User: How does a small protein grip a surface where greasy and aromatic side chains lie among charges and exposed backbone? The target is a RimJ/RimL family N-acetyltransferase from Paenibacillus, and the binder is a 63-residue minibinder.

Target: MESFVIKALDGKKRNEEFPYIVYDKELKKIVGTTRYLRISEQSRNLNIGSTWYSPEVWRTKVNTECKYLLLKFAFEQWEAVRVELITTPDNTRSQKAIERLGAVREGIFRKKYNQRDYIIYSVIDDEWKCVKERLEGFLSDTGTSTRQEVDFMNIRCDCRT

Starting binder: VYDDDDYQYKGSFKDDGAILIAILTVTYKERNPDGEYIMNGTVEYYDENGNLIKTQTVILIEQ

Predicted starting complex, target first:
Amino acid sequence: MESFVIKALDGKKRNEEFPYIVYDKELKKIVGTTRYLRISEQSRNLNIGSTWYSPEVWRTKVNTECKYLLLKFAFEQWEAVRVELITTPDNTRSQKAIERLGAVREGIFRKKYNQRDYIIYSVIDDEWKCVKERLEGFLSDTGTSTRQEVDFMNIRCDCRT
Amino acid sequence: VYDDDDYQYKGSFKDDGAILIAILTVTYKERNPDGEYIMNGTVEYYDENGNLIKTQTVILIEQ
Repeated sequence: MESFVIKALDGKKRNEEFPYIVYDKELKKIVGTTRYLRISEQSRNLNIGSTWYSPEVWRTKVNTECKYLLLKFAFEQWEAVRVELITTPDNTRSQKAIERLGAVREGIFRKKYNQRDYIIYSVIDDEWKCVKERLEGFLSDTGTSTRQEVDFMNIRCDCRT
Repeated sequence: VYDDDDYQYKGSFKDDGAILIAILTVTYKERNPDGEYIMNGTVEYYDENGNLIKTQTVILIEQ
């Protein structure tokens, strides 16, 4: 599984964000973008968000696979203790997708970002094994577009090449 | 360009053993009549020698 990220050419180097683009190997095209944000090496926390997808992949396992890969890297390689996920109160599709992972709802951020309210969810390191098994179960269930057809790689992009 | 820092994205990856370079350029964002936020952009794909091999229009919806 591979996903990769294109950063802005003159964007911040190693700041608190790592944007990714999502390539669907079956469709052979870019179908979305997502990112790590609010990365704190000191607290071992980060957020997965700023997620956008083509409607072409809404009824596929692409979102589930992307979350799996990003959470797996965050907990198993980066050694996160907490990963945050946010969405807005009017986005019930996103809320259900986050809750389906087994993430814990912690509350509502009132006008914290972009003058919008956000529901804050989290997964902590103690919970990762259970969340991982849940996600792997979703990805192995009868679906055909998972590890064999959608491939994501965690690649760091340079601002200049 | 609509975002200060995130209007163009570049990366490389392998697909079927070939190395590809993709450049996503965000052209504009909008809100549709249903209240969803939409990102419009284009993608250019290059081989490892820098030859443009494919282009794509991309329309993404905020999750």

Model: It has to cover the nonpolar patches while giving buried polar groups new partners. All structures and binding effects here are model predictions, so experiments might show something different.

User: Binder Asp6, in a loop, pairs with target Arg35 near Glu17. In strand 1, Lys10 grazes target Val5, and Asp15 bonds to Tyr23 and Lys28. Would Asp6Tyr/Lys10Asn/Asp15Arg lose grip?

Model: Yes, its predicted grip loosens. Tyr6 finds no steady partner, Asn10 brushes target Ile155, and Arg15 only skims Tyr23 and Lys28. Binder Asp16 also loses Lys28. The broken salt bridges probably matter, though no single mutation can be blamed.

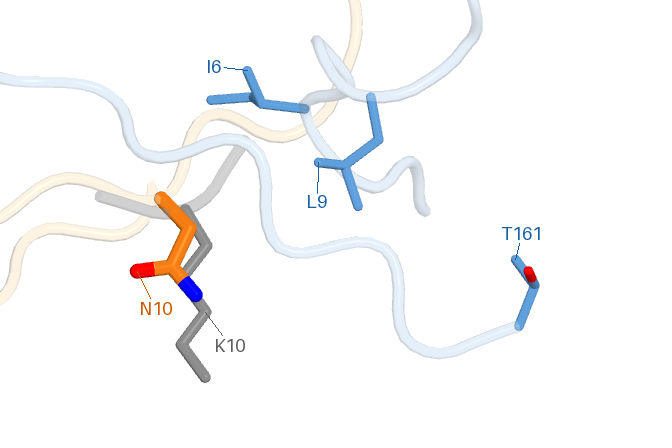
Lys10Asn with target Ile6, Leu9 and Thr161, showing the old side chain in gray, the new in orange and the target in blue. Each close-up shows one of several predicted models, with close polar atoms joined by dashes; some don't hold up in repeat predictions, and the text doesn't count them.

User: Binder Leu20, in strand 2, grazes target Tyr23. Is Leu20Val worse at binding than the starting design?

Model: No, they are predicted to be comparable. The pose shifts and the shorter valine has no steady contact, suggesting that the original touch adds little.

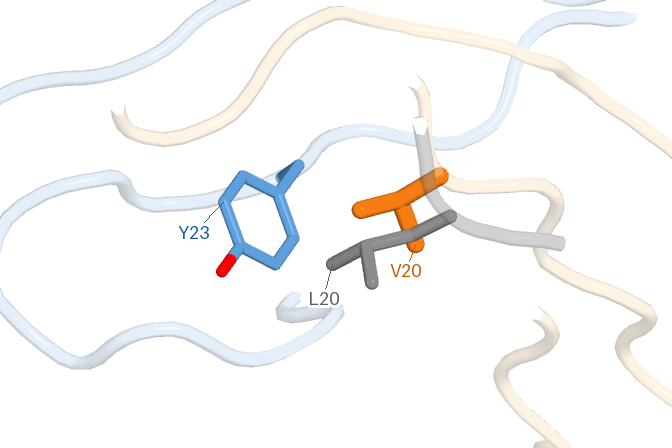
Leu20Val with target Tyr23.

User: Binder Lys14, in strand 1, just reaches target Lys25. Does Lys14Phe tend to improve or spoil binding?

Model: Neither, in the model. The pose shifts, and the ring only brushes target Phe4 and Lys25, probably burying too little to help.

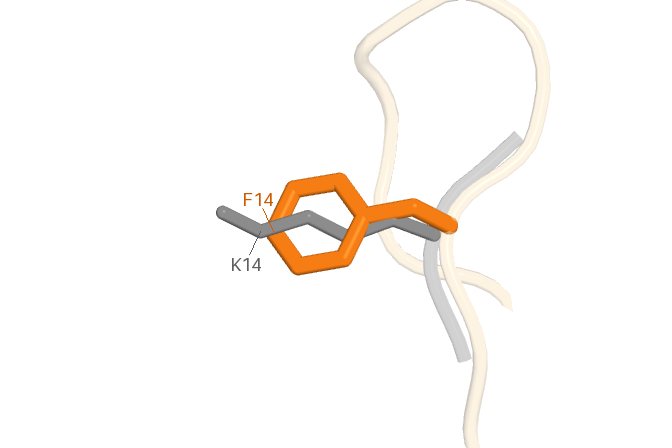
Lys14Phe, with no target residue close enough to be drawn.

User: Binder Tyr9, in strand 1, rests on target Pro19 and Ile21 and hydrogen-bonds to Arg35. True or false: with Tyr9Glu, the binder no longer binds as well.

Model: False; predicted binding is about as good. Glutamate keeps Pro19, hydrogen-bonds to target Thr33 and forms a salt bridge with Arg35. These polar gains may offset the lost Ile21 packing.

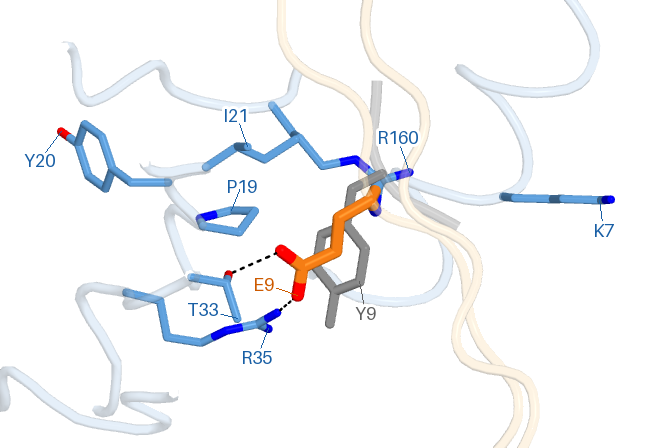
Tyr9Glu with target Pro19, Ile21, Thr33 and Arg35.

User: Binder Phe13, in strand 1, lies against target Tyr23. Is Phe13Leu a gain-of-affinity mutation?

Model: No, computed affinity is essentially unchanged. Leucine covers target Tyr23 and Ile6, so nonpolar bulk seems to serve without an aromatic ring.

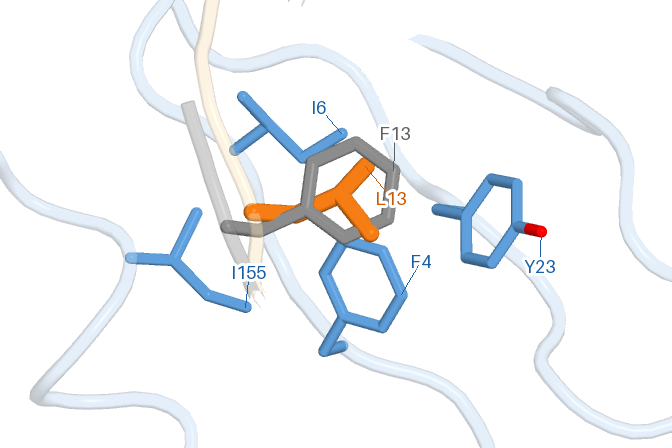
Phe13Leu with target Phe4, Ile6 and Tyr23.

User: Binder Ser12, in strand 1, has no steady target contact. Would Ser12Asp loosen the grip?

Model: No, the modelled grip stays about the same. Aspartate grazes target Ile6, the pose shifts, and binder Gln63 loses its backbone bond to target Asn91. The new charge apparently finds no partner.

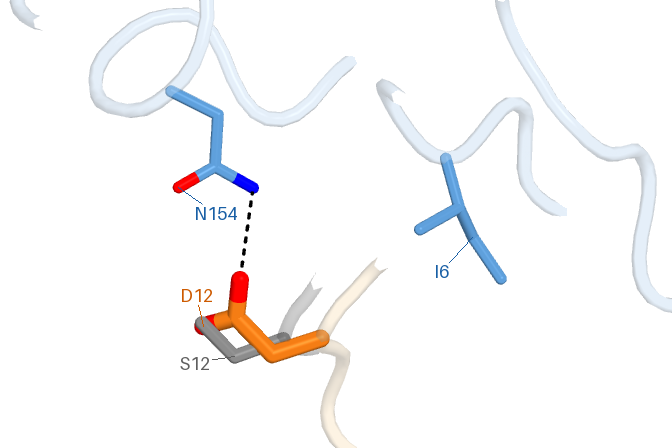
Ser12Asp with target Ile6 and Asn154.

User: Binder Lys54, in strand 4, hydrogen-bonds to the backbone of target Lys28. Does Lys54Tyr bind worse?

Model: No, the predictions are comparable. Tyrosine makes no lasting contact, so that hydrogen bond looks dispensable here.

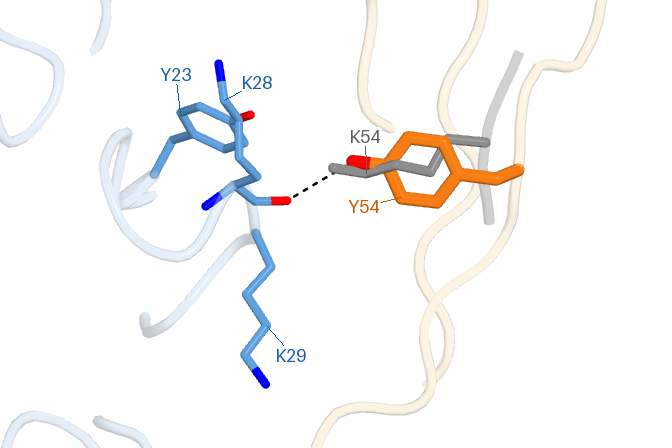
Lys54Tyr with target Tyr23, Lys28 and Lys29.

User: Binder Lys10 lightly touches target Val5. Does Lys10Ser improve or spoil binding?

Model: It is predicted to do neither. Serine brushes target Ile21, while binder Gln56 loses its packing on target Ile30. Side chain 10 seems peripheral.

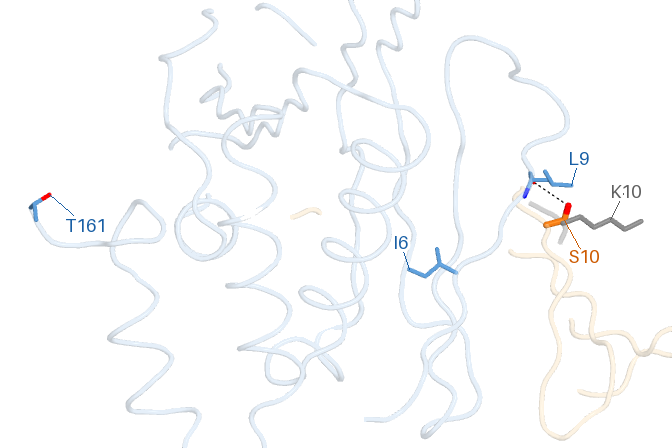
Lys10Ser with target Ile6, Leu9 and Thr161.

User: Binder Ile38, in strand 3, skims target Trp52. True or false: Ile38Phe weakens binding.

Model: False; it is expected to bind about as well. Phenylalanine also only skims Trp52, so the larger side chain probably adds little buried surface. Binder Tyr37 slips off target Arg116, which binder Arg31 now approaches.

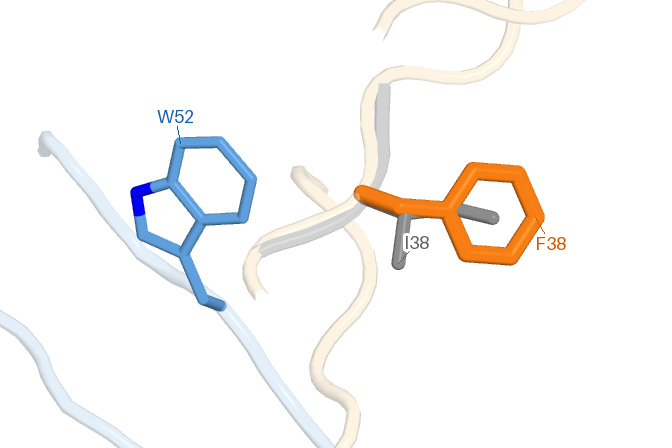
Ile38Phe with target Trp52.

User: Binder Leu60, in strand 4, nestles against target Gly32, Trp52, Tyr53 and Ser54. Does Leu60Pro gain affinity?

Model: No, predicted affinity drops sharply. Proline keeps only a faint touch on Trp52, the pose shifts, and binder Glu62 and Gln63 lose bonds to target Arg116 and Asn91. Proline probably both underfills the site and distorts the strand, beside where binder Ile61 pairs with the target backbone.

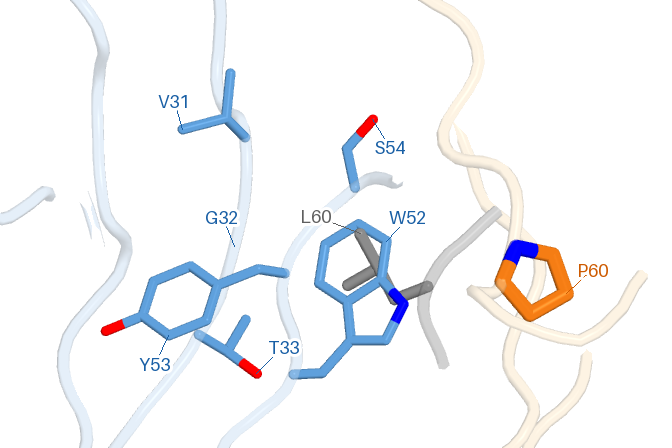
Leu60Pro with target Gly32, Trp52, Tyr53 and Ser54.

User: Binder Tyr37, in strand 3, leans on target Trp52 and Arg116, while Tyr9 sits by target Pro19, Ile21 and Arg35, and Leu60 by Trp52 and its neighbors. Would Tyr9Phe/Tyr37Trp/Leu60Gln lose grip?

Model: Yes, the computed grip is far looser. Phe9 moves to target Leu9, and Trp37 keeps only Trp52. Gln60 retains most of leucine's contacts and hydrogen-bonds to target Thr33. Burying a polar amide there may be costly, but the other mutations could also be responsible.

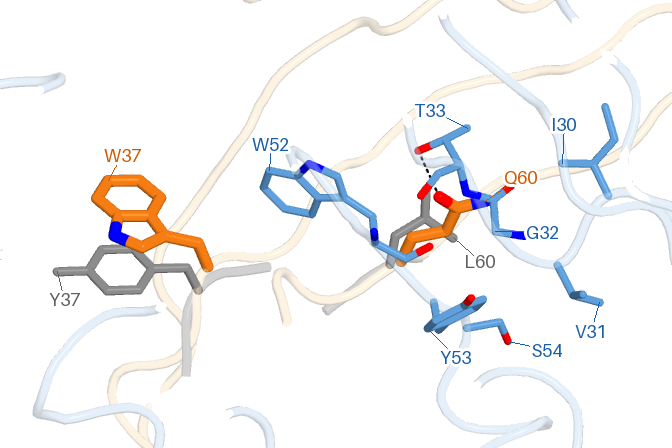
Leu60Gln and Tyr37Trp with target Gly32, Thr33, Trp52 and Tyr53.

User: Binder Met39, in strand 3, touches target Thr33 and Trp52. Is Met39Lys worse than the starting design, still the best design so far?

Model: No, it is predicted to bind better and is carried forward. Lysine keeps Trp52 but leaves Thr33. Binder Ala22 gains packing on target Ile30, and binder Tyr9 loses its bond to target Arg35. Lysine's hydrocarbon stem can lie on tryptophan with its charge in water, but the contacts do not clearly explain the gain.

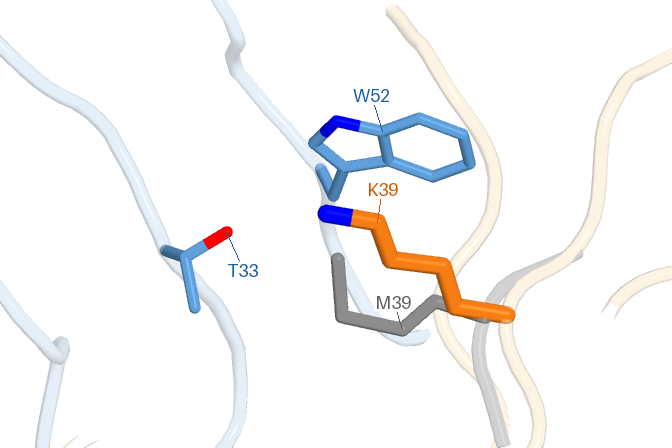
Met39Lys with target Thr33 and Trp52.

User: In this design, binder Asp4, in a loop, has no steady partner, and Tyr9 rests on target Ile21. Glu62, in strand 4, touches target Trp52 and pairs with Arg116. Does adding Asp4Asn/Tyr9Leu/Glu62Lys improve or spoil binding?

Model: It improves predicted binding, making this the best design so far. Asn4 stays free, Leu9 covers target Asp10, Pro19 and Ile21, and Lys62 keeps Trp52 without the salt bridge. The pose shifts, and binder Val1 now lies against target Arg14 and Arg35, its backbone bonding to Glu17, while binder Leu60 loses some packing. The added contacts may explain the gain, but no mutation is isolated.

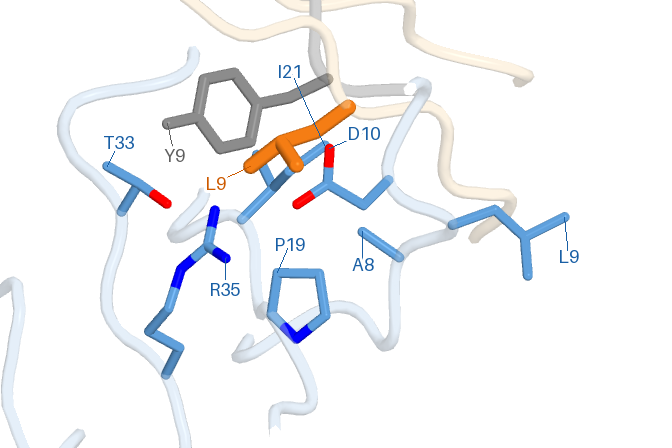
Tyr9Leu with target Asp10, Pro19 and Ile21.

User: Binder Ala22, in strand 2, now only grazes target Ile21 and Ile30. True or false: adding Ala22Gly weakens binding.

Model: True, it binds far less well in the model. Glycine grazes the same residues, yet binder Val1 loses its contacts with target Arg14, Glu17 and Arg35. Local contacts explain little; glycine's flexibility may unsettle the binder's sheet.

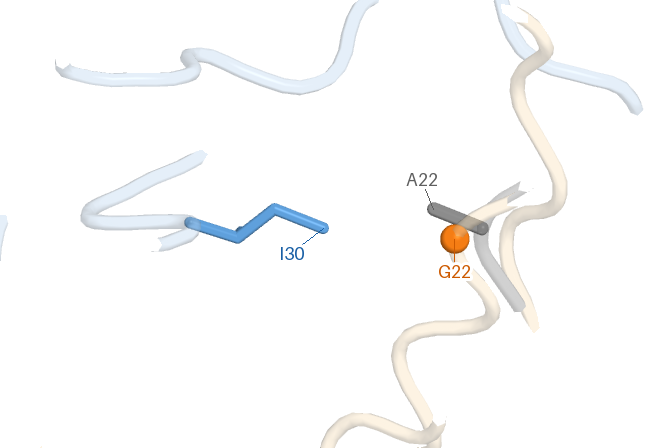
Ala22Gly with target Ile30.

User: Binder Lys54 still bonds to the backbone of target Lys28. Is Lys54Glu a gain-of-affinity mutation?

Model: No, it greatly reduces predicted affinity. Glutamate has no steady contact, the pose shifts, binder Val1 loses target Glu17 and Arg35, and binder Asp5 loses target Arg14. Tyrosine dropped the same hydrogen bond harmlessly in the starting design, so the negative charge may be the problem, perhaps repelling binder Asp15 and Asp16, which also meet Lys28.

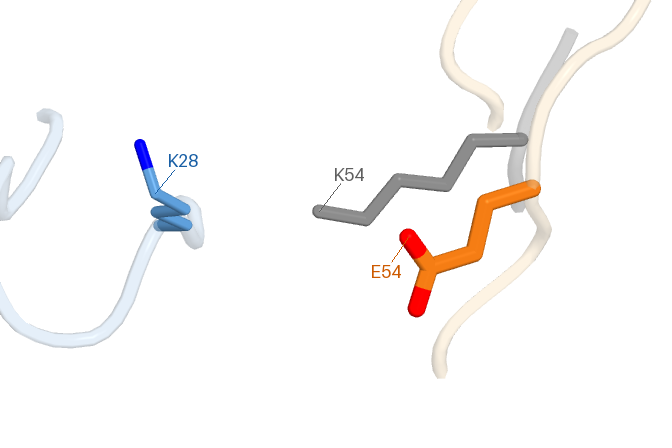
Lys54Glu with target Lys28.

User: In the best design so far, binder Lys10 makes a backbone-to-backbone hydrogen bond with target Leu9. Would Lys10Gln loosen the grip?

Model: No, the expected grip is about the same, so Lys10 stays. Glutamine keeps that bond, which needs no particular side chain, and binder Glu36 gains a salt bridge with target Arg93 without evident benefit.

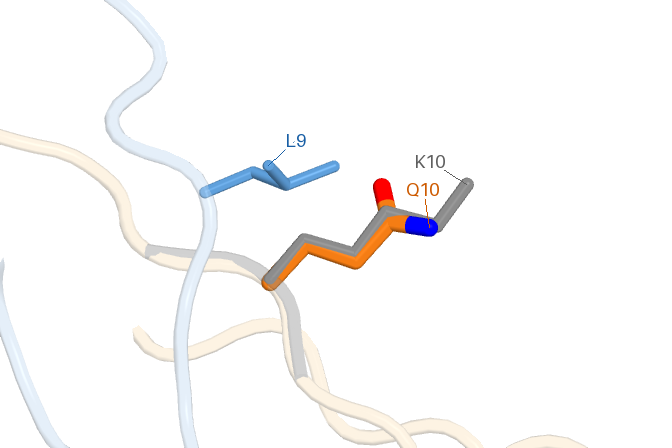
Lys10Gln with target Leu9.

User: Which design is best overall?

Model: The one carrying Asp4Asn/Tyr9Leu/Met39Lys/Glu62Lys. It is predicted to bind far better than the start, with a confidently modelled interface.

Final binder: VYDNDDYQLKGSFKDDGAILIAILTVTYKERNPDGEYIKNGTVEYYDENGNLIKTQTVILIKQ

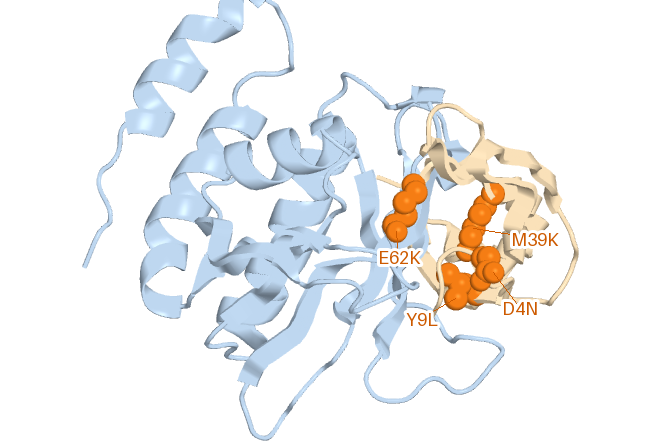
The final complex, with the target pale blue, the binder pale orange and the side chains that differ from the start as orange spheres.

User: What does this target want from a binder?

Model: The predictions favor backbone pairing supported by nonpolar packing. Binder residues 8 and 10 pair with target Gly11 and Leu9, and residues 61 and 63 with Tyr53 and Thr51. Target Trp52 is surrounded by binder Tyr37, Leu60, Lys39 and Lys62, with leucine the favored choice at 60 and lysine preferred over methionine at 39.

Binder position 13 takes phenylalanine or leucine against target Tyr23. Position 9 has leucine over target Pro19 and Ile21, though it tolerates glutamate in the starting design. Binder Val43, Tyr45 and Gln56, never mutated, cover target Ile30.

The favored designs keep binder Asp15 and Asp16 beside target Lys28. In the final one, binder Asp3 and Asp5 also meet target Arg116 and Arg14, and Val1 rests on Arg14 and Arg35. Binder positions 10, 12, 14, 20 and 38 seem tolerant but offer no gain.

The predictions argue against proline at 60, glycine at 22 and glutamate at 54. Less certainly, since they appear only in combinations, they disfavor glutamine at 60 and removing the acids at 6 and 15.